Editing a minibinder against a HicB-like antitoxin domain

Target, a HicB-like antitoxin domain-containing protein (possibly one domain of it): MYIMKRKYKVSVIVEHDKDGYFAFSPELQGCYTQGDTYEEVMANIKDAIKLHLEDRLESGEVIPEINSVCLASLEVEV

Starting minibinder, 67 residues: QRLREALKALEKFLAALESGNESVLAAKGGIVARKLPELAEEIVEKLKEVGFPKRIYERVYREFVNQ

Backbone model:
């Protein structure tokens, strides 16, 4: 049985330090998780994003829309 | 009603605290802090009490307590 679901594009930022992996979605204030591996934290942040989107939809809030996100590194001489 | 939605979010967070180490506990705390900013410091303290990394509860503090 197929259920037609809307797909949303949201950004994820993953950080790693001595305590493990930390992930958050900058478009969704309060949307964070942690994990012991990259794969774990990615699964966890996906669940957290779903939770935040469901909450916003139930409340009638606007979901942020993005077309693309780019991360770039620049070399600048001073 | 916004109050009912905020109380529902709080109930979900408190239930997750009781169940122990849930992977989205911090995310549920973030929903509560967003809906009820006056509880943000309490959310921070609860996350700290259950042993969340400093990186997480300091981010909650920064985003919701000093807005």
């Amino acid at each position: 049985m197929y259920i037609m679901k809307r797909k949303y594009k949201v950004s994820v930022i993953v950080e790693h330090d001595k305590d493990g992996y930390f992930a958050f979605s900058p478009e969704l204030q309060g949307c964070y998780t942690q994990g012991d591996t990259y794969e774990e934290v990615m699964a966890n942040i996906k669940d957290a994003i779903k939770l935040h989107l469901e909450d916003r939809l139930e409340s009638g809030e606007v979901i942020p829309e993005i077309n693309s996100v780019c991360l770039a590194s620049l070399e600048v001489e001073v | 009603q916004r109050l009912r939605e905020a109380l529902k979010a709080l109930e979900k967070f408190l239930a997750a605290l009781e169940s122990g180490n849930e992977s989205v506990l911090a995310a549920k705390g973030g929903i509560v802090a967003r809906k009820l900013p006056e509880l943000a410091e309490e959310i921070v303290e609860k996350l700290k009490e259950v042993g969340f990394p400093k990186r997480i509860y300091e981010r909650v503090y920064r985003e919701f307590v000093n807005q």

The site combined a target helix, running through A48, L51, H52, D55 and S59, with neighbouring strands and loops carrying acidic E15 and D17 and aromatic F22, F24 and Y32. The binder's second helix lay mainly against the target helix, and its fourth against the strands. All structures and outcomes here were computed, and none was measured. Each step edited the incumbent, the best design so far, and was compared with it. Residues belong to the binder unless marked as the target's.

Step 1 was F52R/R59E/E63Y. F52 had rested on target Q34, R59 had paired with target E15 while lying across the aromatic patch, and E63 had hydrogen-bonded to target Y32. The set was predicted to be severely damaging. R52 only grazed target Q34, E59 kept just target F22, and Y63 shifted to target Q29. Placing an acid near target E15 probably hurt, though the lost ring and hydrogen bond may also have mattered.

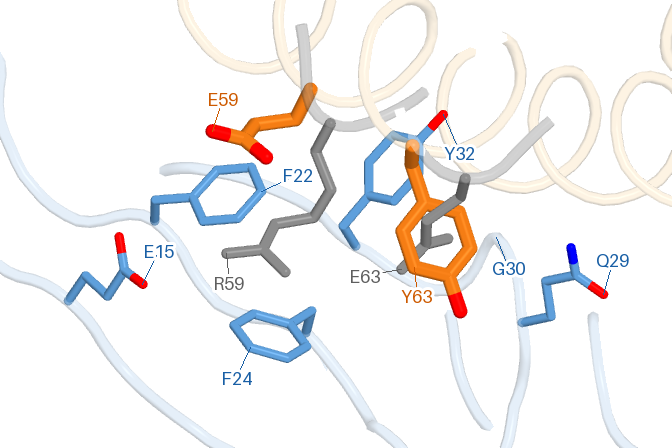
R59E and E63Y near target E15, F22 and Y32, with old side chains gray, new ones orange and target residues blue. The close-ups each come from a single predicted structure, whose polar contacts are dashed; only those that persist from model to model count as bonds in the text.

Step 2 tried E5P/A26G/R34K. E5 had hydrogen-bonded to target S59, A26 had brushed target G30 and Y32, and R34 had touched target Q29 and R56 while pairing with target E61. The prediction was damaging. K34 paired with target D55 and E61, but P5 lost contact and E63 let go of target Y32. Proline and glycine both tend to weaken helices, a plausible cause here.

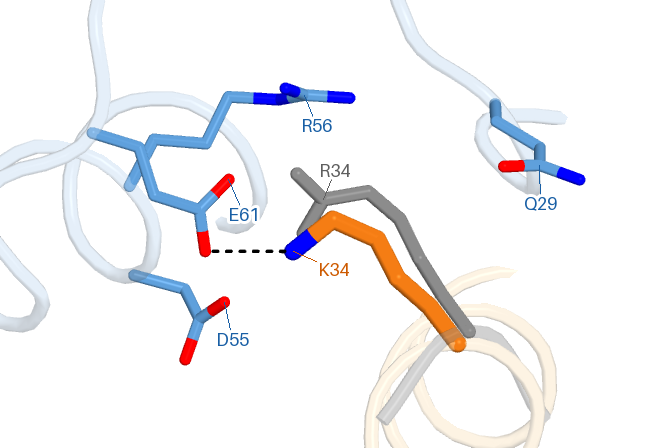
R34K among target Q29, D55, R56 and E61.

In step 3, R34D/R55L/R59N replaced three arginines: R34 had formed a salt bridge with target E61, R55 with target E15 and D17, and R59 with target E15. This was predicted to be highly damaging, and no reliable pose emerged. The likely trouble was removing so much positive charge opposite acidic residues.

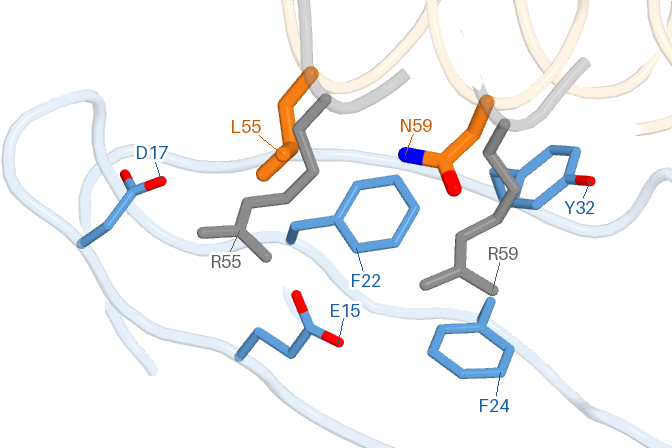
R55L and R59N beside target E15, D17 and F22.

Step 4, F52K/P53R/E63Q, changed the ring on target Q34, a proline with no stable contact, and the hydrogen-bond partner of target Y32. It was predicted to be damaging. R53 gained a salt bridge to target D36, but K52 and Q63 made little or no contact, and V24 and K28 came off target L51. New charge pairing apparently did not repay the lost packing.

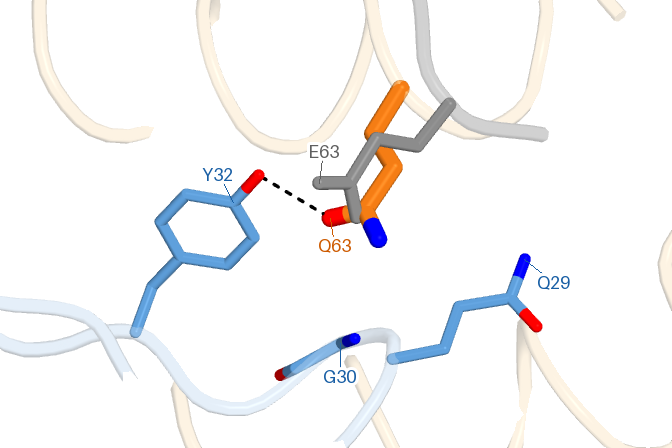
E63Q near target Q29, G30 and Y32.

Step 5 introduced R34W/F52Q/R55N, where R34 had paired with target E61, F52 had covered target Q34, and R55 had bridged target E15 and D17. The combination came out damaging in the prediction. W34 packed on target Q29, R56 and E61, Q52 lost contact, and N55 hydrogen-bonded to target D17. Neutral side chains could still reach the acids, but probably made poor substitutes for salt bridges.

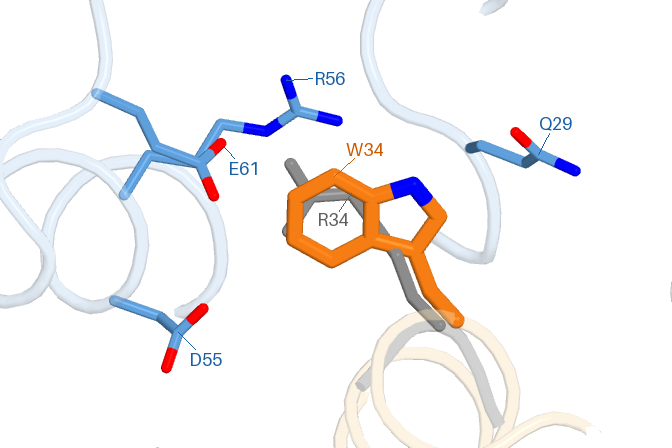
R34W against target Q29, R56 and E61.

Step 6 was I31Y/R34L/R55L. I31 had sat against L51, H52 and D55 on the target helix, and both arginines had paired with target acids. Predicted to be severely damaging, the variant had no dependable placement. Tyrosine may have crowded the helix contact, while the leucines could offer no charge.

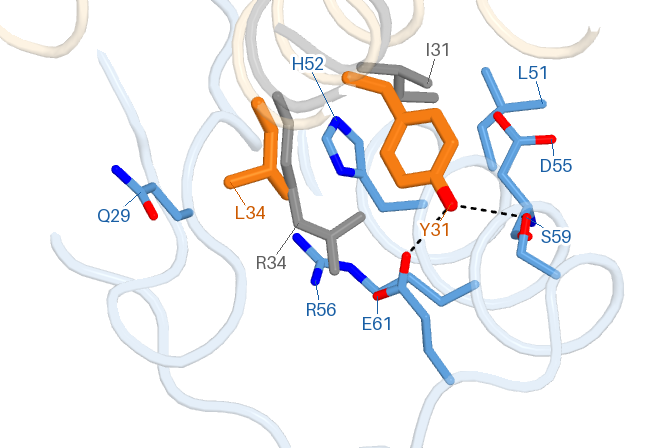
I31Y and R34L near target L51, H52, D55 and E61.

Step 7 made S23P/G30S/I31T. S23 had skimmed target T33 and N44, binder G30 had skimmed target G30 and H52, and I31 had packed on the target helix. This was predicted to be very damaging, with no trustworthy complex. Threonine offers less nonpolar surface than isoleucine, and a glycine so near the target may leave no room for a side chain.

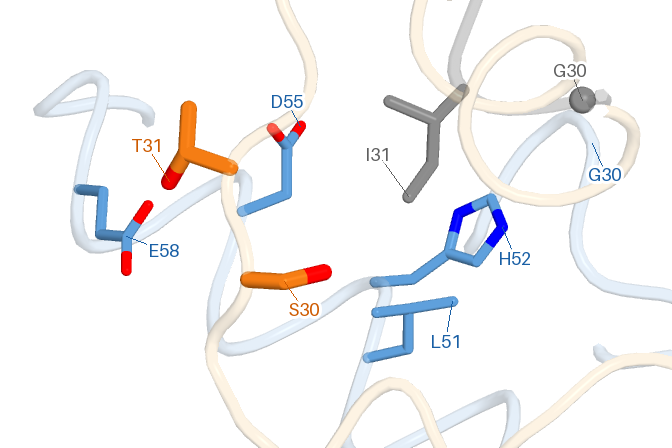
I31T and G30S laid onto the incumbent's pose, near target G30, L51, H52 and D55.

Step 8 brought R34K/R55K/V60M. The arginines had paired with target E61 and with target E15 and D17, respectively, and V60 had touched target Y32. The set was predicted to be advantageous and became the incumbent. Both lysines kept those salt bridges, M60 stayed on target Y32, and P53 and I56 gained packing on target Q34 and T33, respectively. Flexible methionine may have fitted the ring better while the charges were preserved, but no edit was tested alone. Its presence here suggested that R34K had not been the main problem in step 2.

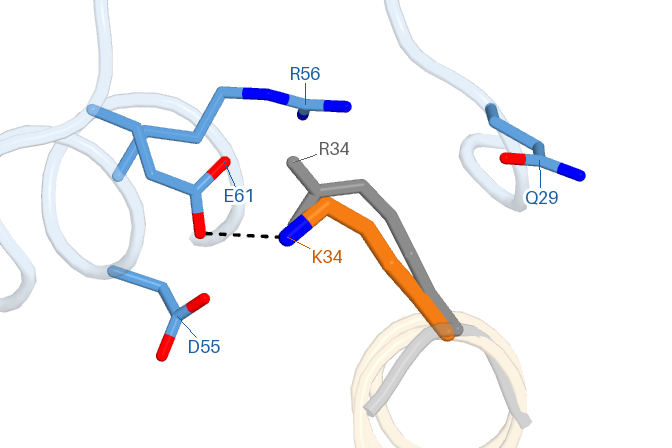
R34K with target Q29, D55, R56 and E61.

Step 9 tested A26T/I31H/R59V. A26 had lain close to target G30 and Y32, I31 on the target helix, and R59 across target F22, F24 and Y32. The predicted effect was strongly damaging, and the pose became uncertain. Histidine may have been too polar beside target L51, and valine too short to span the rings.

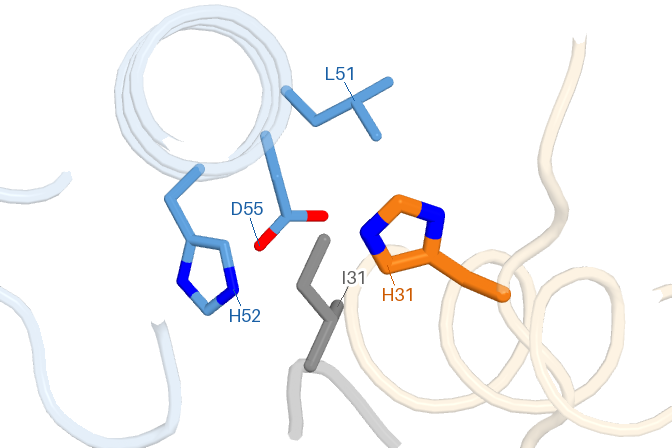
I31H laid onto the incumbent's pose, beside target L51, H52 and D55.

Step 10, G30N/M60L/F64W, altered the glycine near target H52, the methionine on target Y32, and the ring on target Q29 and G30. It was predicted to be severely damaging. With no reliable pose, the contacts could not explain why, though enlarging positions 30 and 64 may have crowded the target loop.

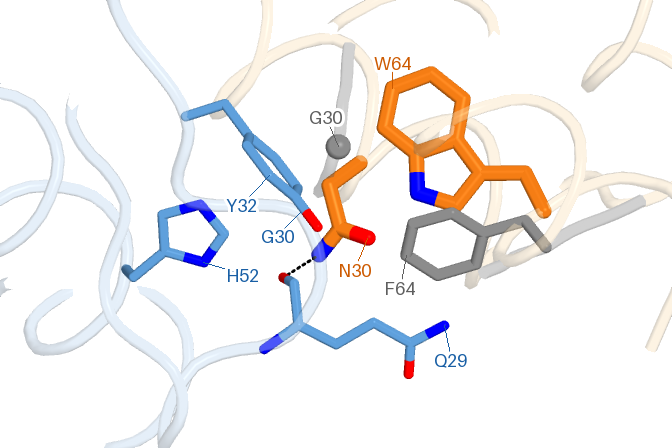
G30N and F64W around target Q29, G30, Y32 and H52.

Step 11 was A27G/I31Q/E63D. A27 had packed on target A48 and made a backbone hydrogen bond with target H52, I31 had packed alongside, and E63 had reached target Y32. This was predicted to be highly damaging and gave no credible arrangement. Glycine and glutamine plausibly depleted the nonpolar contact with the target helix, and aspartate shortened the reach toward the tyrosine.

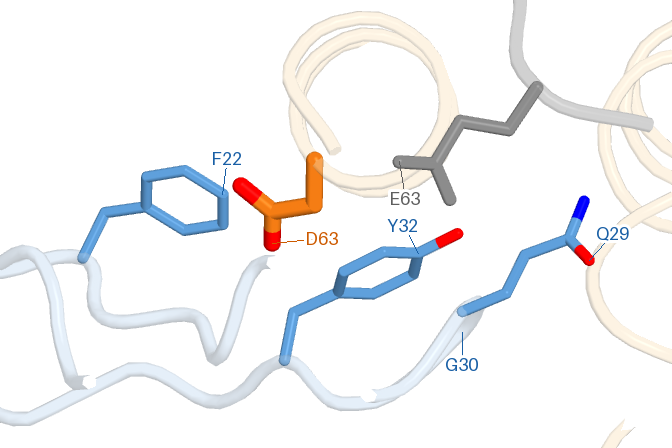
E63D laid onto the incumbent's pose, near target Q29, G30 and Y32.

In step 12, G30Q/I56H/R59M changed the glycine near target H52, the isoleucine on target F22, T33 and Q34, and the arginine on the aromatic patch. The prediction was severely damaging, without a dependable pose. Glutamine added bulk at a close approach, histidine made a packing position more polar, and methionine removed a charge. Any of these could have been responsible.

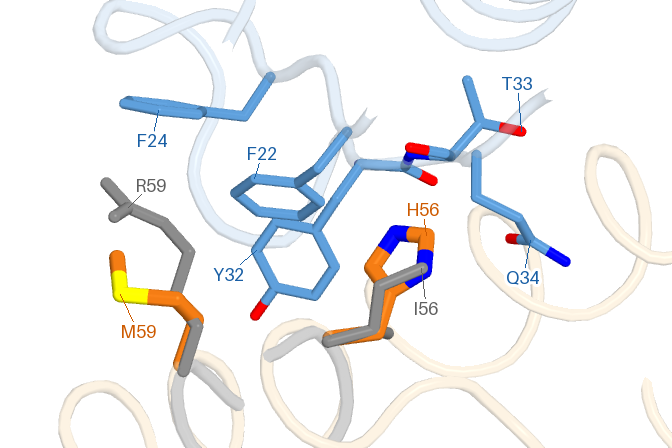
I56H and R59M laid onto the incumbent's pose, over target F22, F24, Y32 and Q34.

Step 13 applied K34P/I56Y/F64L. K34 had paired with target E61, I56 had packed on the target strands, and F64 had covered target Q29 and G30. The variant was predicted to be very damaging and could not be placed reliably. Proline probably disturbed the second helix as well as removing a charge, and tyrosine may have been too large at 56.

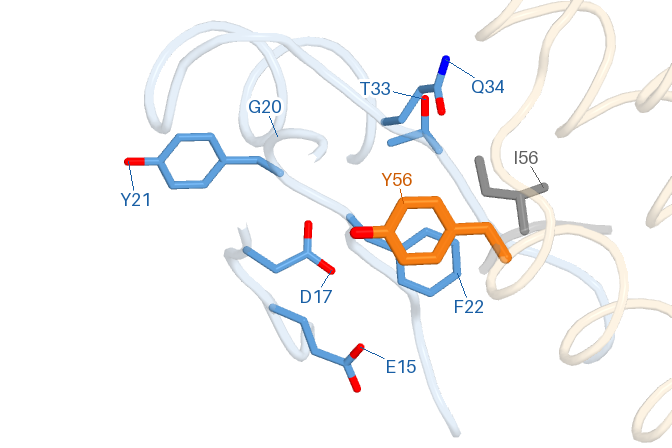
I56Y among target F22, T33 and Q34.

Step 14 was V24I/I31L/R59K. V24 had touched target D47, A48 and L51, I31 had touched target L51, H52 and D55, and R59 had lain on the aromatic patch. Predicted to be advantageous, this became the incumbent. I24 packed on target N44, D47 and A48, while L31 and K59 kept their predecessors' partners. A27 gained a backbone-to-backbone hydrogen bond with target Y32, and K35 added packing on target D55. Keeping the chemistry while adjusting the shapes seems to have seated the binder more closely, although the credit belongs to the set.

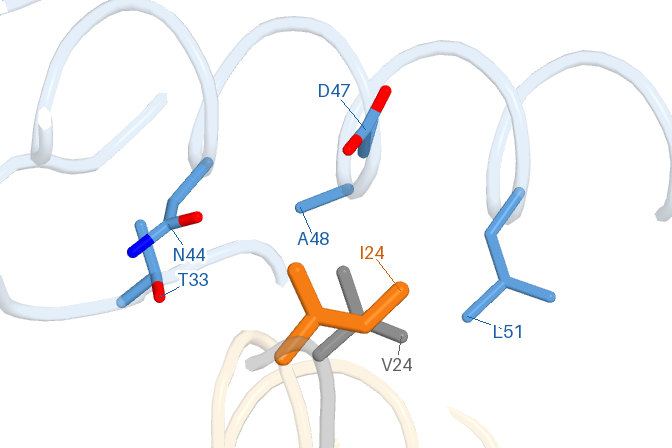
V24I beside target N44, D47, A48 and L51.

Step 15 tried K28I/F52N/K55H. K28 had leaned on target L51, F52 on target Q34, and K55 had bridged target E15 and D17. This was predicted to be damaging. I28 still touched target L51, but N52 lost contact and H55 traded the salt bridges for a hydrogen bond to target D17. As in step 5, losing both the ring and the charge was the likely cost.

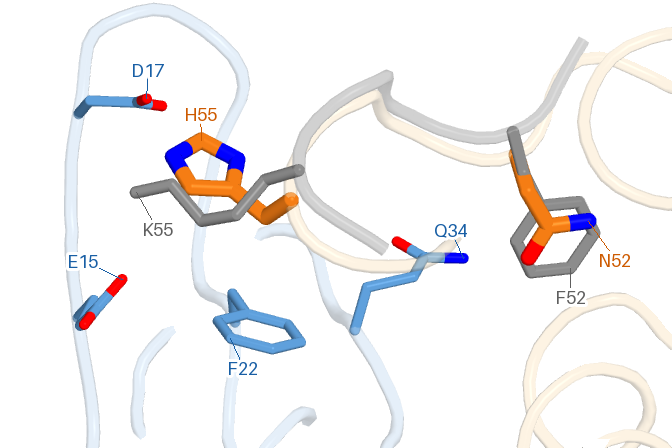
K55H and F52N near target E15, D17, F22 and Q34.

Step 16 made A27D/E63K/F64W. A27 had nestled against target A48 with backbone hydrogen bonds to target Y32 and H52, E63 had hydrogen-bonded to target Y32 and the backbone of target G30, and F64 had packed on that loop. The set was predicted to be severely damaging, leaving no convincing pose. Aspartate probably put a charge into a snug nonpolar spot, and lysine cannot accept hydrogen bonds as glutamate does.

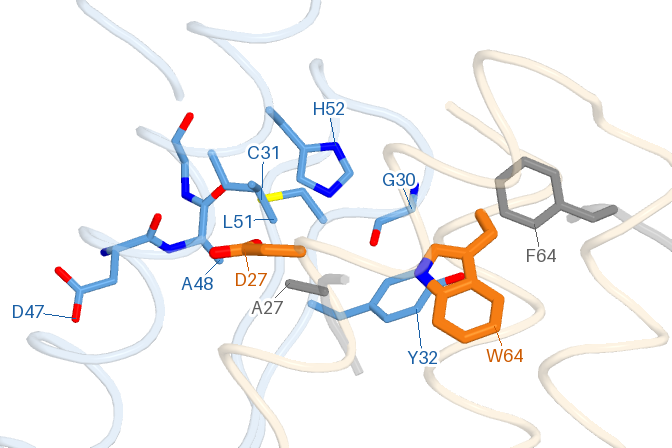
A27D and F64W laid onto the incumbent's pose, near target G30, Y32, A48 and H52.

Step 17 was K12H/I24V/F52D. K12 had grazed target L51, I24 had packed on target N44, D47 and A48, and F52 on target Q34. The predicted result was highly damaging. H12 and V24 held no stable contact, D52 scarcely met target Q34, and A27 lost its hydrogen bond to target Y32. Valine had packed well in the starting design, so the reversion alone seems an unlikely explanation. Putting an acid in place of the ring, on an already acidic target, may have contributed.

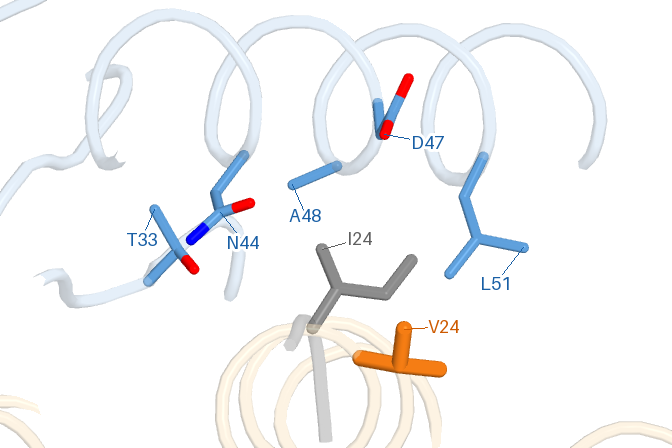
I24V near target N44, D47, A48 and L51.

Step 18 introduced E5F/K12T/K28V. E5 had hydrogen-bonded to target S59 while sitting near the like charge of target E58, and both lysines had touched target L51, K12 only lightly. This was predicted to be damaging. F5 packed on target E58 and S59, T12 lost contact, and V28 stayed on target L51, but I24 came off target N44 and L31 off target L51. The lost hydrogen bond and looser packing probably outweighed any relief from repulsion.

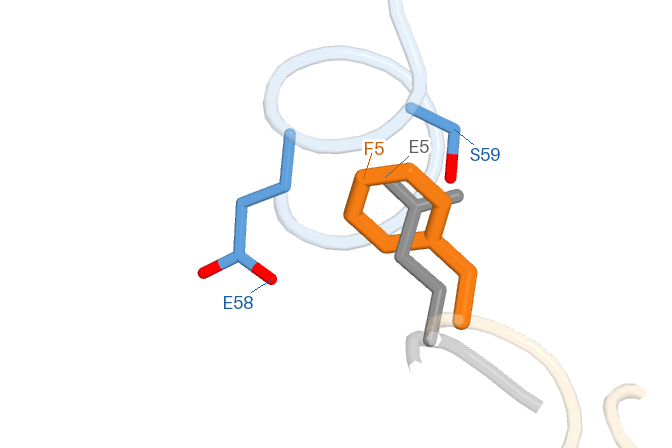
E5F beside target E58 and S59.

Step 19, A27G/L31Y/K55Y, replaced the alanine on target A48, the leucine on target L51, H52 and D55, and the lysine bridging target E15 and D17. It was predicted to be severely damaging, and no reliable complex formed. It likely disturbed both halves of the interface, misfitting the helix and leaving the strand-side acids unpaired.

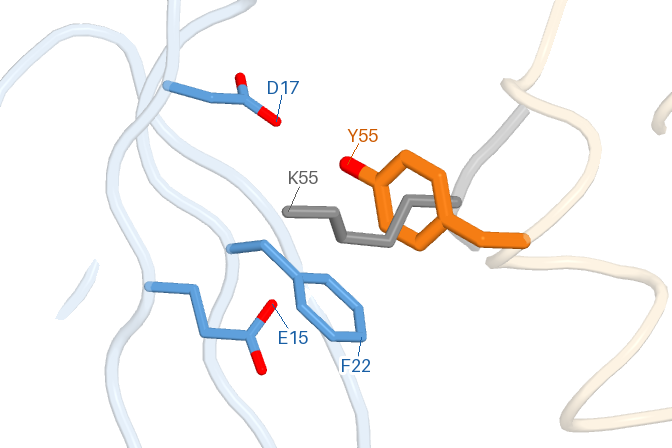
K55Y laid onto the incumbent's pose, near target E15, D17 and F22.

The best design overall came from step 14. It carried V24I/I31L/R34K/R55K/R59K/V60M relative to the start and had a confidently predicted interface.

Its sequence: QRLREALKALEKFLAALESGNESILAAKGGLVAKKLPELAEEIVEKLKEVGFPKKIYEKMYREFVNQ

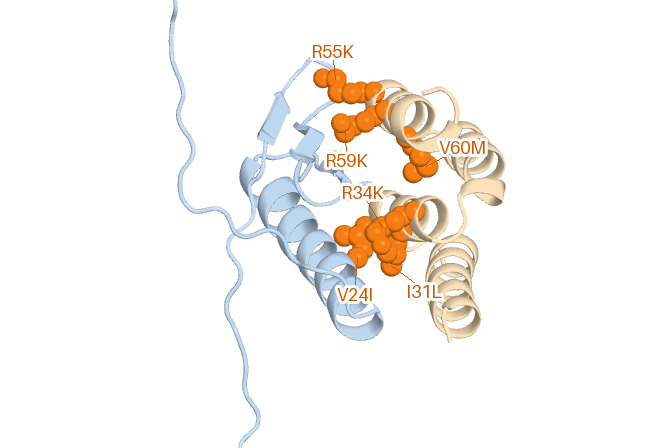
The whole final complex, with the target pale blue, the binder pale orange, and side chains that differ from the start as orange spheres.

Because edits always came in groups, the preferences at individual positions are inferences. Against the target helix, the predictions favor closely fitting aliphatic side chains: isoleucine at 24, alanine at 27 and leucine or isoleucine at 31, with glycine kept at 30. Every variant with a polar or aromatic residue at 31, or any change at 27 or 30, lost its pose.

On the strand side, they favor phenylalanine at 52 on target Q34, isoleucine at 56 on target F22, a long basic side chain at 59 across the aromatic patch, and methionine at 60 on target Y32. Glutamate at 63 supplied hydrogen bonds, and phenylalanine at 64 covered the target's Q29 and G30 loop.

Around the edges, they favor positive charge facing the target's acids: K34 to target E61, K35 to target D55, and K55 to target E15 and D17. The predictions argue against neutralizing or reversing the charges at 34, 55 and 59, making 52 polar, adding bulk at close contacts, or introducing proline or glycine into the helices.